# Changes to a nanobody against a DUF1858 domain-containing protein

The target was a DUF1858 domain-containing protein from the Terrabacteria group.

Target sequence: MKKISLDDTIFKIVTAYPEIKEILFGLGFEDIIKPMMLKTAGKLMTLRKGSSFKKIELNAIVEEFKLHGFEIEE

Starting nanobody, numbered sequentially along the chain: QLQLVESGGGLVQAGGSLRLSCTASGSPDIMGWFRQGPGKEREFVAVIDTSDGSTYYVDSVKGRFTISRDNAKNTLYLQMNSLKSEDTAVYYCAAINFEGFKSFYWGKGTRVTVSS

Predicted structure:
């Protein structure tokens, strides 16, 4: 079971599950997965913060991760 | 266009302390410090989220360096304690604004030399 939290850092979840880069790219989070951004902003950014900043519905992010076999913990 | 101006570099003896400052012309989402030592690539040092104050440090500076900011002055600080010769580098202030899809803004750097 692949479990992540909306409040985990992007760096943590991408490090644990590299396939998350492609999920994030498909959701429109193109900048954060670039190597320099991931190593800096990604150590502080979360899915919840990214949803608010990019104005992408949190529910849409959750559903996309579920489609890829992830369980989202609140 | 965000502008970053560093200051506070200098010569200091090993074991000493130094505080770097970086004044930003705006309010970036994330600020941080990088450094480039002689013959080395630029490396990450520390980063702070300006909205909630959360921080992250490279392992080699944990416990010795503290990143902070002064909201009233739009100023980022790096307090460097227990300095080692390995800390000799040009230190660069960096800022990230997510709005508008611009990734990084860099200062021109301030030189820190740690002598034994």
């Amino acid at each position: 079971m692949k479990k992540i939290s909306l409040d985990d850092t992007i760096f943590k979840i991408v490090t644990a599950y590299p396939e998350i880069k492609e999920i994030l790219f498909g959701l429109g989070f193109e900048d954060i997965i670039k190597p320099m951004m991931l190593k800096t902003a990604g150590k502080l950014m979360t899915l919840r913060k990214g949803s608010s900043f990019k104005k992408i519905e949190l529910n849409a992010i959750v559903e996309e991760f579920k489609l890829h076999g992830f369980e989202i913990e609140e | 266009q965000l502008q970053l101006v560093e200051s506070g570099g200098g010569l200091v003896q090993a074991g000493g302390s130094l505080r770097l400052s970086c004044t930003a012309s705006g309010s970036p989402d994330i600020m941080g410090w990088f450094r480039q030592g002689p013959g080395k690539e630029r490396e990450f040092v520390a980063v702070i989220d300006t909205s909630d104050g959360s921080t992250y440090y490279v392992d080699s500076v944990k416990g010795r360096f503290t990143i902070s900011r002064d909201n009233a002055k739009n100023t980022l600080y790096l307090q460097m304690n227990s300095l080692k010769s390995e800390d000799t580098a040009v230190y660069y202030c960096a800022a990230i604004n997510f709005e508008g899809f611009k990734s990084f803004y860099w200062g021109k750097g301030t030189r820190v030399t740690v002598s034994s």

All structures and effects on binding described here were computed, not measured.

## Phe98 to Lys

The binder's Phe98, which lay against target Met37, Ala41, Met45 and Phe53, was changed to Lys. Compared with the starting design, the mutant gave equivalent predicted binding, so the start remained the working design. Lys98 kept only the Phe53 contact, while binder Phe101 settled against target Asp31, Met37 and Ala41. That second ring may have compensated for the one removed.

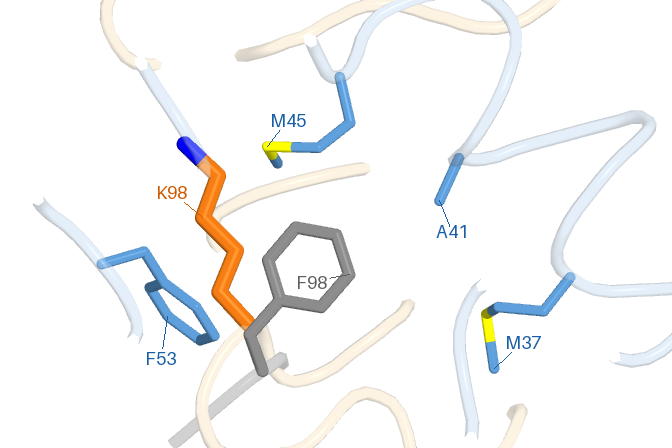
Phe98 to Lys, with the old side chain gray, the new one orange and target Met37, Ala41, Met45 and Phe53 blue. Dashes in these pictures mark polar contacts in a single prediction; the text goes by what most predictions agree on, which may be fewer bonds.

## Ile48 to Ala

Binder Ile48 only grazed target Leu44. When Ala was introduced there, predicted binding stayed about the same, and the change was not kept. Ala48 grazed Leu44 too, and binder Phe44 gained a contact with target Lys43. The side chain at position 48 apparently contributed little to the interface.

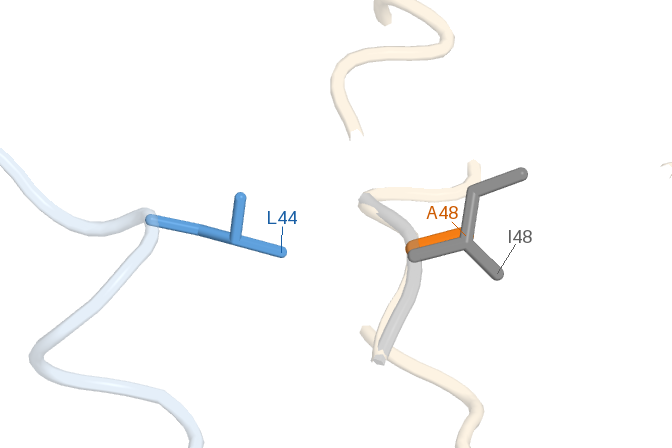
Ile48 to Ala, shown with target Leu44.

## Phe101 to Tyr

Binder Phe101, which had no consistent target contact in the working design, became Tyr. Following this change, the binder was predicted to hold the target as tightly as before, and Phe was retained. Tyr101 found no steady partner either, so its hydroxyl probably added little, although binder Trp106 now touched target Met36.

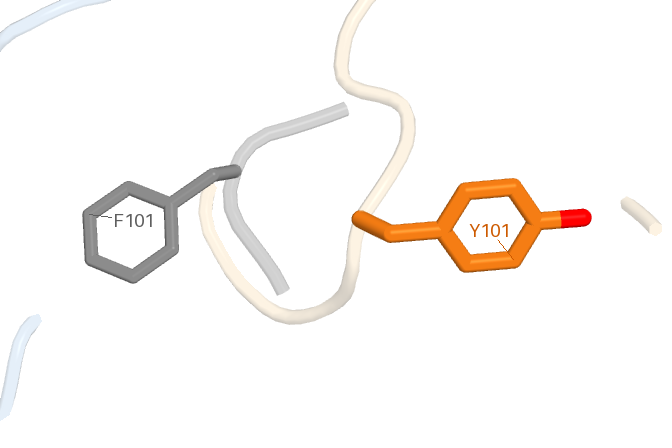
Phe101 to Tyr, with the old binder laid onto the new pose and no target residue near enough to draw.

## Ser54 to Phe and Glu99 to Val

This mutant put Phe in place of binder Ser54, which brushed target Leu44 and Lys49, and Val in place of Glu99, which rested on target Phe53. Relative to the working design, the pair produced looser predicted binding and was dropped. The mutant could not be placed reliably on the target, so no contacts explained the loss, and either change could have caused it.

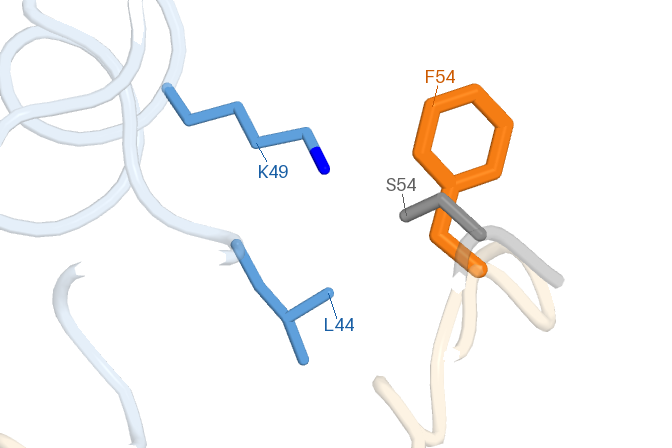
Ser54 to Phe, shown with target Leu44 and Lys49.

## Thr55 to Ile

Binder Thr55 made only glancing contact with target Leu44. With Ile introduced, modelled binding stayed about level, and Thr was kept. Ile55 touched Leu44 just as lightly, suggesting that the position was too peripheral for extra hydrophobic surface to help.

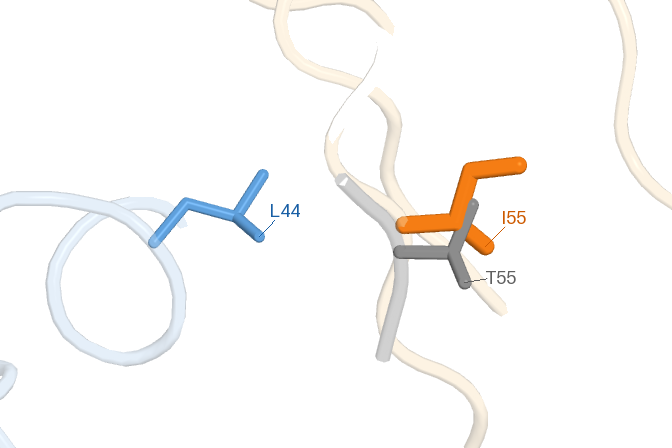
Thr55 to Ile, shown with target Leu44.

## Val47 to Tyr and Phe98 to Met

Binder Val47, which sat against target Leu44, became Tyr, and Phe98, which covered target Met37, Ala41, Met45 and Phe53, became Met. After these changes, the binder was predicted to bind less tightly, and neither was kept. No dependable complex emerged. Since position 98 had tolerated Lys, crowding by the larger Tyr47 was a plausible cause, but that change was never tried alone.

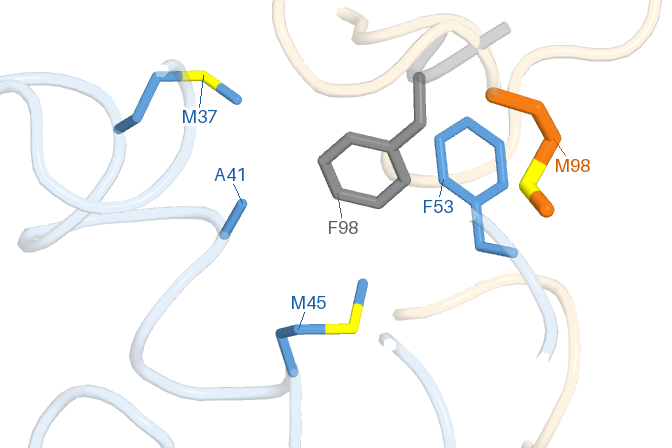
Phe98 to Met, with the mutant laid onto the earlier pose beside target Met37, Ala41, Met45 and Phe53.

## Ile30 to Phe

Ile30, in the binder's first antigen-binding loop, touched target Ala41 and was changed to Phe. Compared with the working design, this produced far tighter predicted binding, and the mutant became the new working design.

Phe30 kept the Ala41 contact and also reached target Leu44 and Met45, while binder Phe98 gained a contact with target Asp31. The broad, flat ring probably buried a nonpolar patch that the shorter, branched Ile had covered only in part.

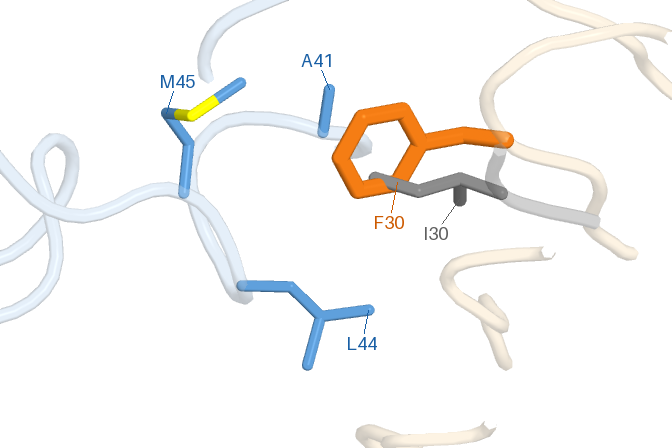
Ile30 to Phe, shown with target Ala41, Leu44 and Met45.

## Ser103 to Asp and Phe104 to His

Binder Ser103 hydrogen-bonded to target Asp31, and Phe104 lay against target Met36 and Thr40. When Asp and His were introduced in their respective places, predicted binding weakened, and the pair was discarded.

Asp103 formed a salt bridge with target Lys34 instead of the hydrogen bond, and His104 touched target Met36 and Met37. A negative charge near Asp31 or a more polar ring among the methionines may have outweighed the salt bridge, but the two effects could not be separated.

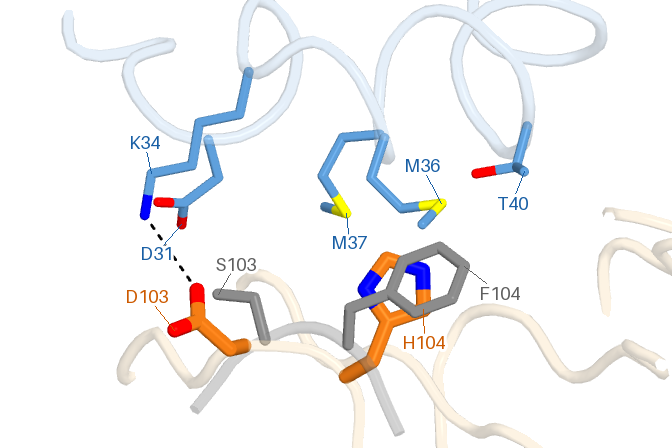
Ser103 to Asp and Phe104 to His, shown with target Asp31, Lys34, Met36, Met37 and Thr40.

## Pro28 to Ala

Binder Pro28, which made no lasting contact with the target, became Ala. Following the change, the binder was expected to bind as tightly as the working design, which stayed in place. Ala28 also lacked a steady contact, and the loop did not seem to need proline's rigidity.

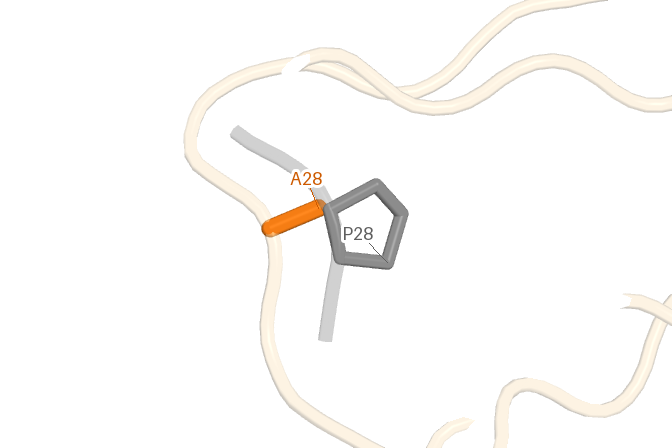
Pro28 to Ala, with no target residue close enough to draw.

## Asp29 to Ser and Phe30 to Glu

Binder Asp29, which leaned on target Phe53, became Ser, and Phe30, which covered target Ala41, Leu44 and Met45, became Glu. Against the working design, the pair produced far looser predicted binding and was rejected. The mutant had no trustworthy placement on the target. Burying a carboxylate on a nonpolar patch is costly, which made Glu30 the likelier cause, though Ser29 may have contributed.

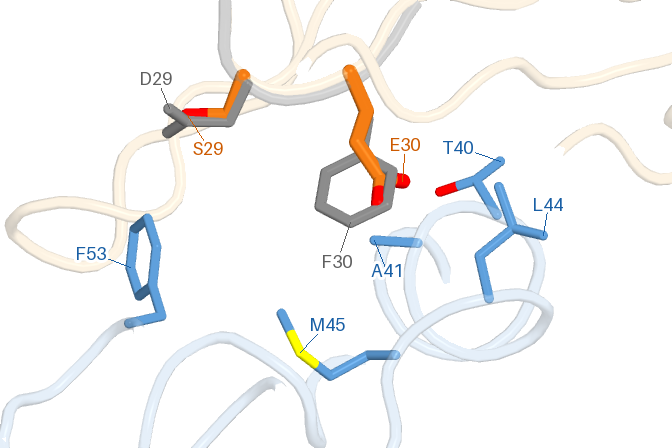
Asp29 to Ser and Phe30 to Glu, laid onto the earlier pose beside target Thr40, Ala41, Leu44, Met45 and Phe53.

## Phe30 to Val

Here binder Phe30, the ring on target Ala41, Leu44 and Met45, was changed alone. When Val was introduced, predicted binding weakened sharply, so Phe stayed. The bound arrangement was too uncertain to show contacts. Hydrophobic character alone appeared insufficient at this position, probably because Val was too short to span the patch.

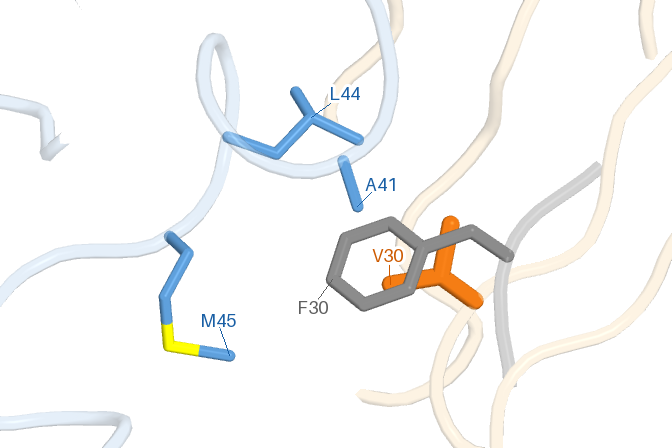
Phe30 to Val, shown with target Ala41, Leu44 and Met45.

## Asp29 to Met

Binder Asp29, resting on target Phe53, was changed to Met. Following this change, the binder was predicted to bind more tightly, and it became the working design.

Met29 touched target Met45 as well as Phe53. Binder Tyr56 gained a hydrogen bond to target Lys43, while binder Val47 and Phe104 lost contact with target Thr40. A flexible nonpolar chain plausibly suited Met45 and Phe53 better than a short charged one.

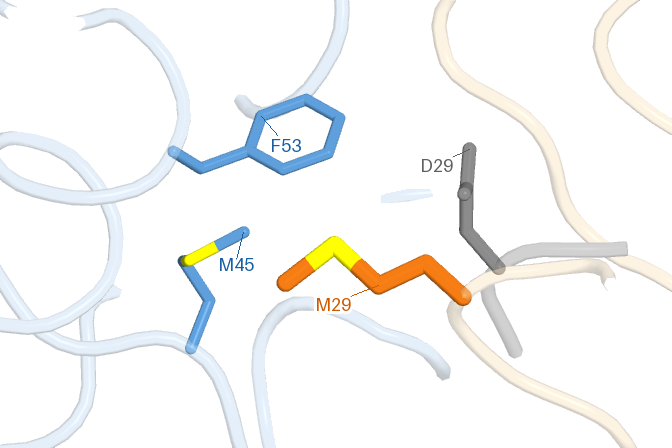
Asp29 to Met, shown with target Met45 and Phe53.

## Pro28 to Thr

Binder Pro28, still without a steady target contact, became Thr. Compared with the working design, this produced tighter predicted binding and was carried forward.

Thr28 made no steady contact itself, but binder Met29, Phe98 and Glu99 gained contacts with target Lys49, Ala41 and Phe53, respectively. The benefit was probably indirect, through the shape of the loop. Ala had made no appreciable difference here, so removing proline seemed an incomplete explanation. Either Thr itself or its pairing with Met29 may have mattered.

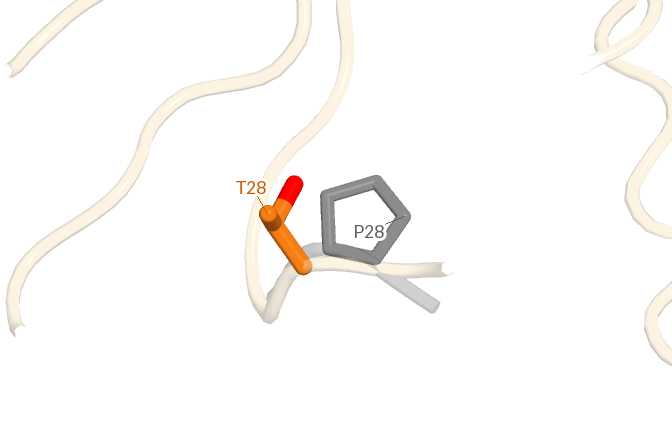
Pro28 to Thr, with no target residue near enough to show.

## Met29 to Asp and Phe104 to Trp

Binder Met29 lay against target Met45, Lys49 and Phe53, and Phe104 against target Met36 and Met37. When Asp was restored at 29 and Trp introduced at 104, predicted binding improved, and both changes entered the working design.

Asp29 touched only Phe53. Trp104 spread over target Met36, Met37, Thr40 and Ala41 and hydrogen-bonded to Thr40. Binder Phe30 also reached Phe53, and binder Glu99 formed a salt bridge with target Lys55. Meanwhile, binder Tyr56 withdrew from target Leu44, and binder Ile96 from Met37 and Ala41.

Trp offers both a larger ring and a hydrogen-bond donor, and Asp29 had earlier fared worse than Met. Trp104 was therefore the likelier source of the gain, although no mutant isolated it.

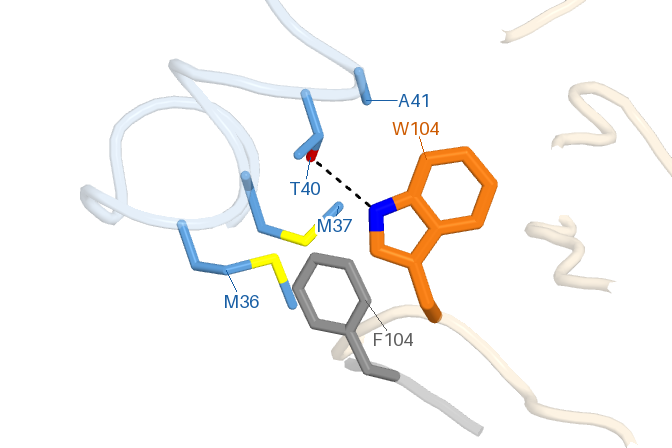
Phe104 to Trp, shown with target Met36, Met37, Thr40 and Ala41.

## Ser51 to Ala

Binder Ser51, which just skimmed target Phe53, became Ala. After the change, the binder was predicted to bind as tightly as the working design, and Ser was kept. Ala51 had no consistent target contact, suggesting that the light touch had been worth little.

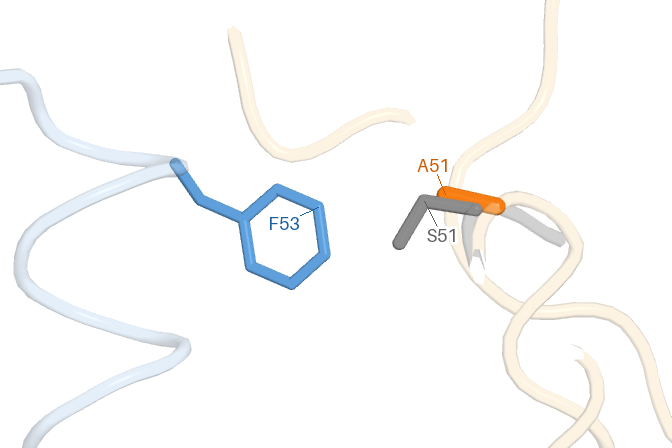
Ser51 to Ala, shown with target Phe53.

## Phe30 to Trp and Trp104 to Leu

Binder Phe30, on target Ala41, Leu44, Met45 and Phe53, became Trp. Binder Trp104, which covered target Met36, Met37, Thr40 and Ala41 and hydrogen-bonded to Thr40, became Leu. Compared with the working design, the pair gave far looser predicted binding and was dropped.

No reliable pose was found. Trp may have been too bulky at 30, and Leu at 104 lacked both the ring and its donor, but the loss could not be assigned to either.

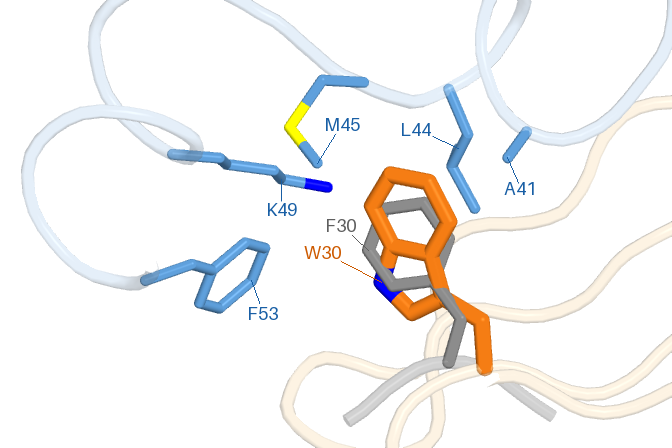
Phe30 to Trp, shown with target Ala41, Leu44, Met45, Lys49 and Phe53.

## Phe30 to Ile and Phe101 to Asn

Binder Phe30 lay on target Ala41, Leu44, Met45 and Phe53, and binder Phe101 by now rested on target Asp31 and Met37. When Ile was introduced at 30 and Asn at 101, predicted binding weakened greatly, and neither was kept.

Neither new residue held a steady target contact. Binder Trp104 lost target Met37 and Ala41, while binder Ile96 regained Met37. The result agreed with the earlier advantage of Phe over Ile at 30, though losing the Phe101 ring may have added to it.

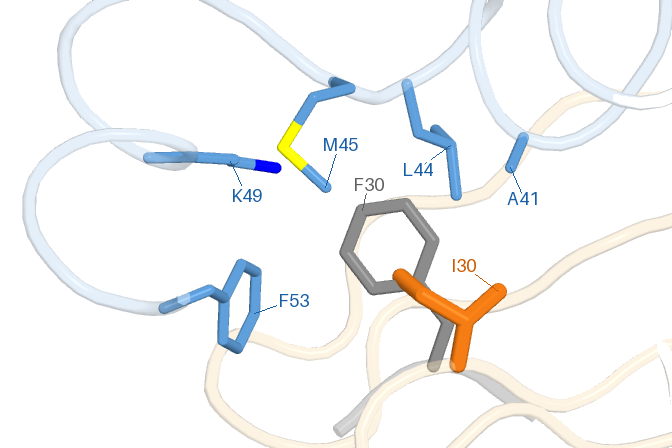
Phe30 to Ile, shown with target Ala41, Leu44, Met45, Lys49 and Phe53.

## The design with Pro28 to Thr, Ile30 to Phe and Phe104 to Trp

The best design carried these three changes, with position 29 back at its original Asp. It was predicted to bind far more tightly than the start, and its interface was modelled with confidence.

Final sequence: QLQLVESGGGLVQAGGSLRLSCTASGSTDFMGWFRQGPGKEREFVAVIDTSDGSTYYVDSVKGRFTISRDNAKNTLYLQMNSLKSEDTAVYYCAAINFEGFKSWYWGKGTRVTVSS

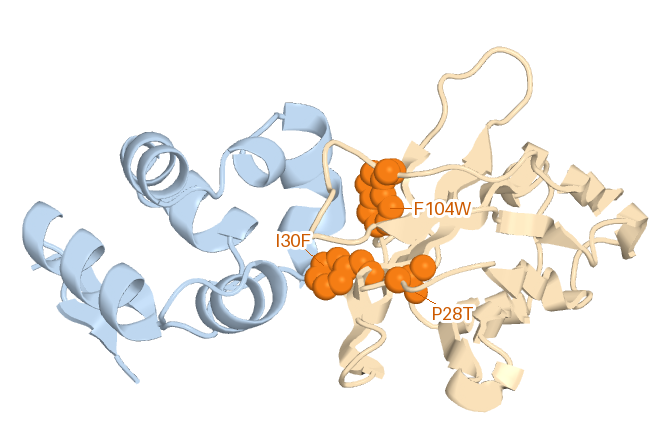
The final complex, with the target pale blue, the binder pale orange and the changed side chains Thr28, Phe30 and Trp104 as orange spheres.

## What the predictions favored

The predictions favored aromatic binder side chains on the target's methionine-rich, largely helical face. The clearest case was Phe30, covering target Ala41, Leu44, Met45 and Phe53. Trp104 appeared to be a second anchor, lying on target Met36, Met37 and Ala41 and hydrogen-bonding to Thr40. Binder Phe34, Phe44, Val47, Phe98 and Phe101 completed the nonpolar surface. Thr at binder position 28 helped without a steady contact, and Met at 29 helped in one background but was absent from the best design.

Around this core, the best design met the target's lysines with acidic and polar groups. Binder Asp49, Asp52 and Ser54 engaged target Lys49, binder Tyr56 engaged Lys43, and binder Glu99 engaged Lys55, though none was tested singly.

The predictions argued most strongly against smaller, branched side chains at binder position 30. Mutants with Glu or Trp there, His or Leu at 104, or bulky rings at 47 or 54 also fared worse, always alongside a second change. Swaps at the marginal positions 48, 51 and 55 brought no predicted gain.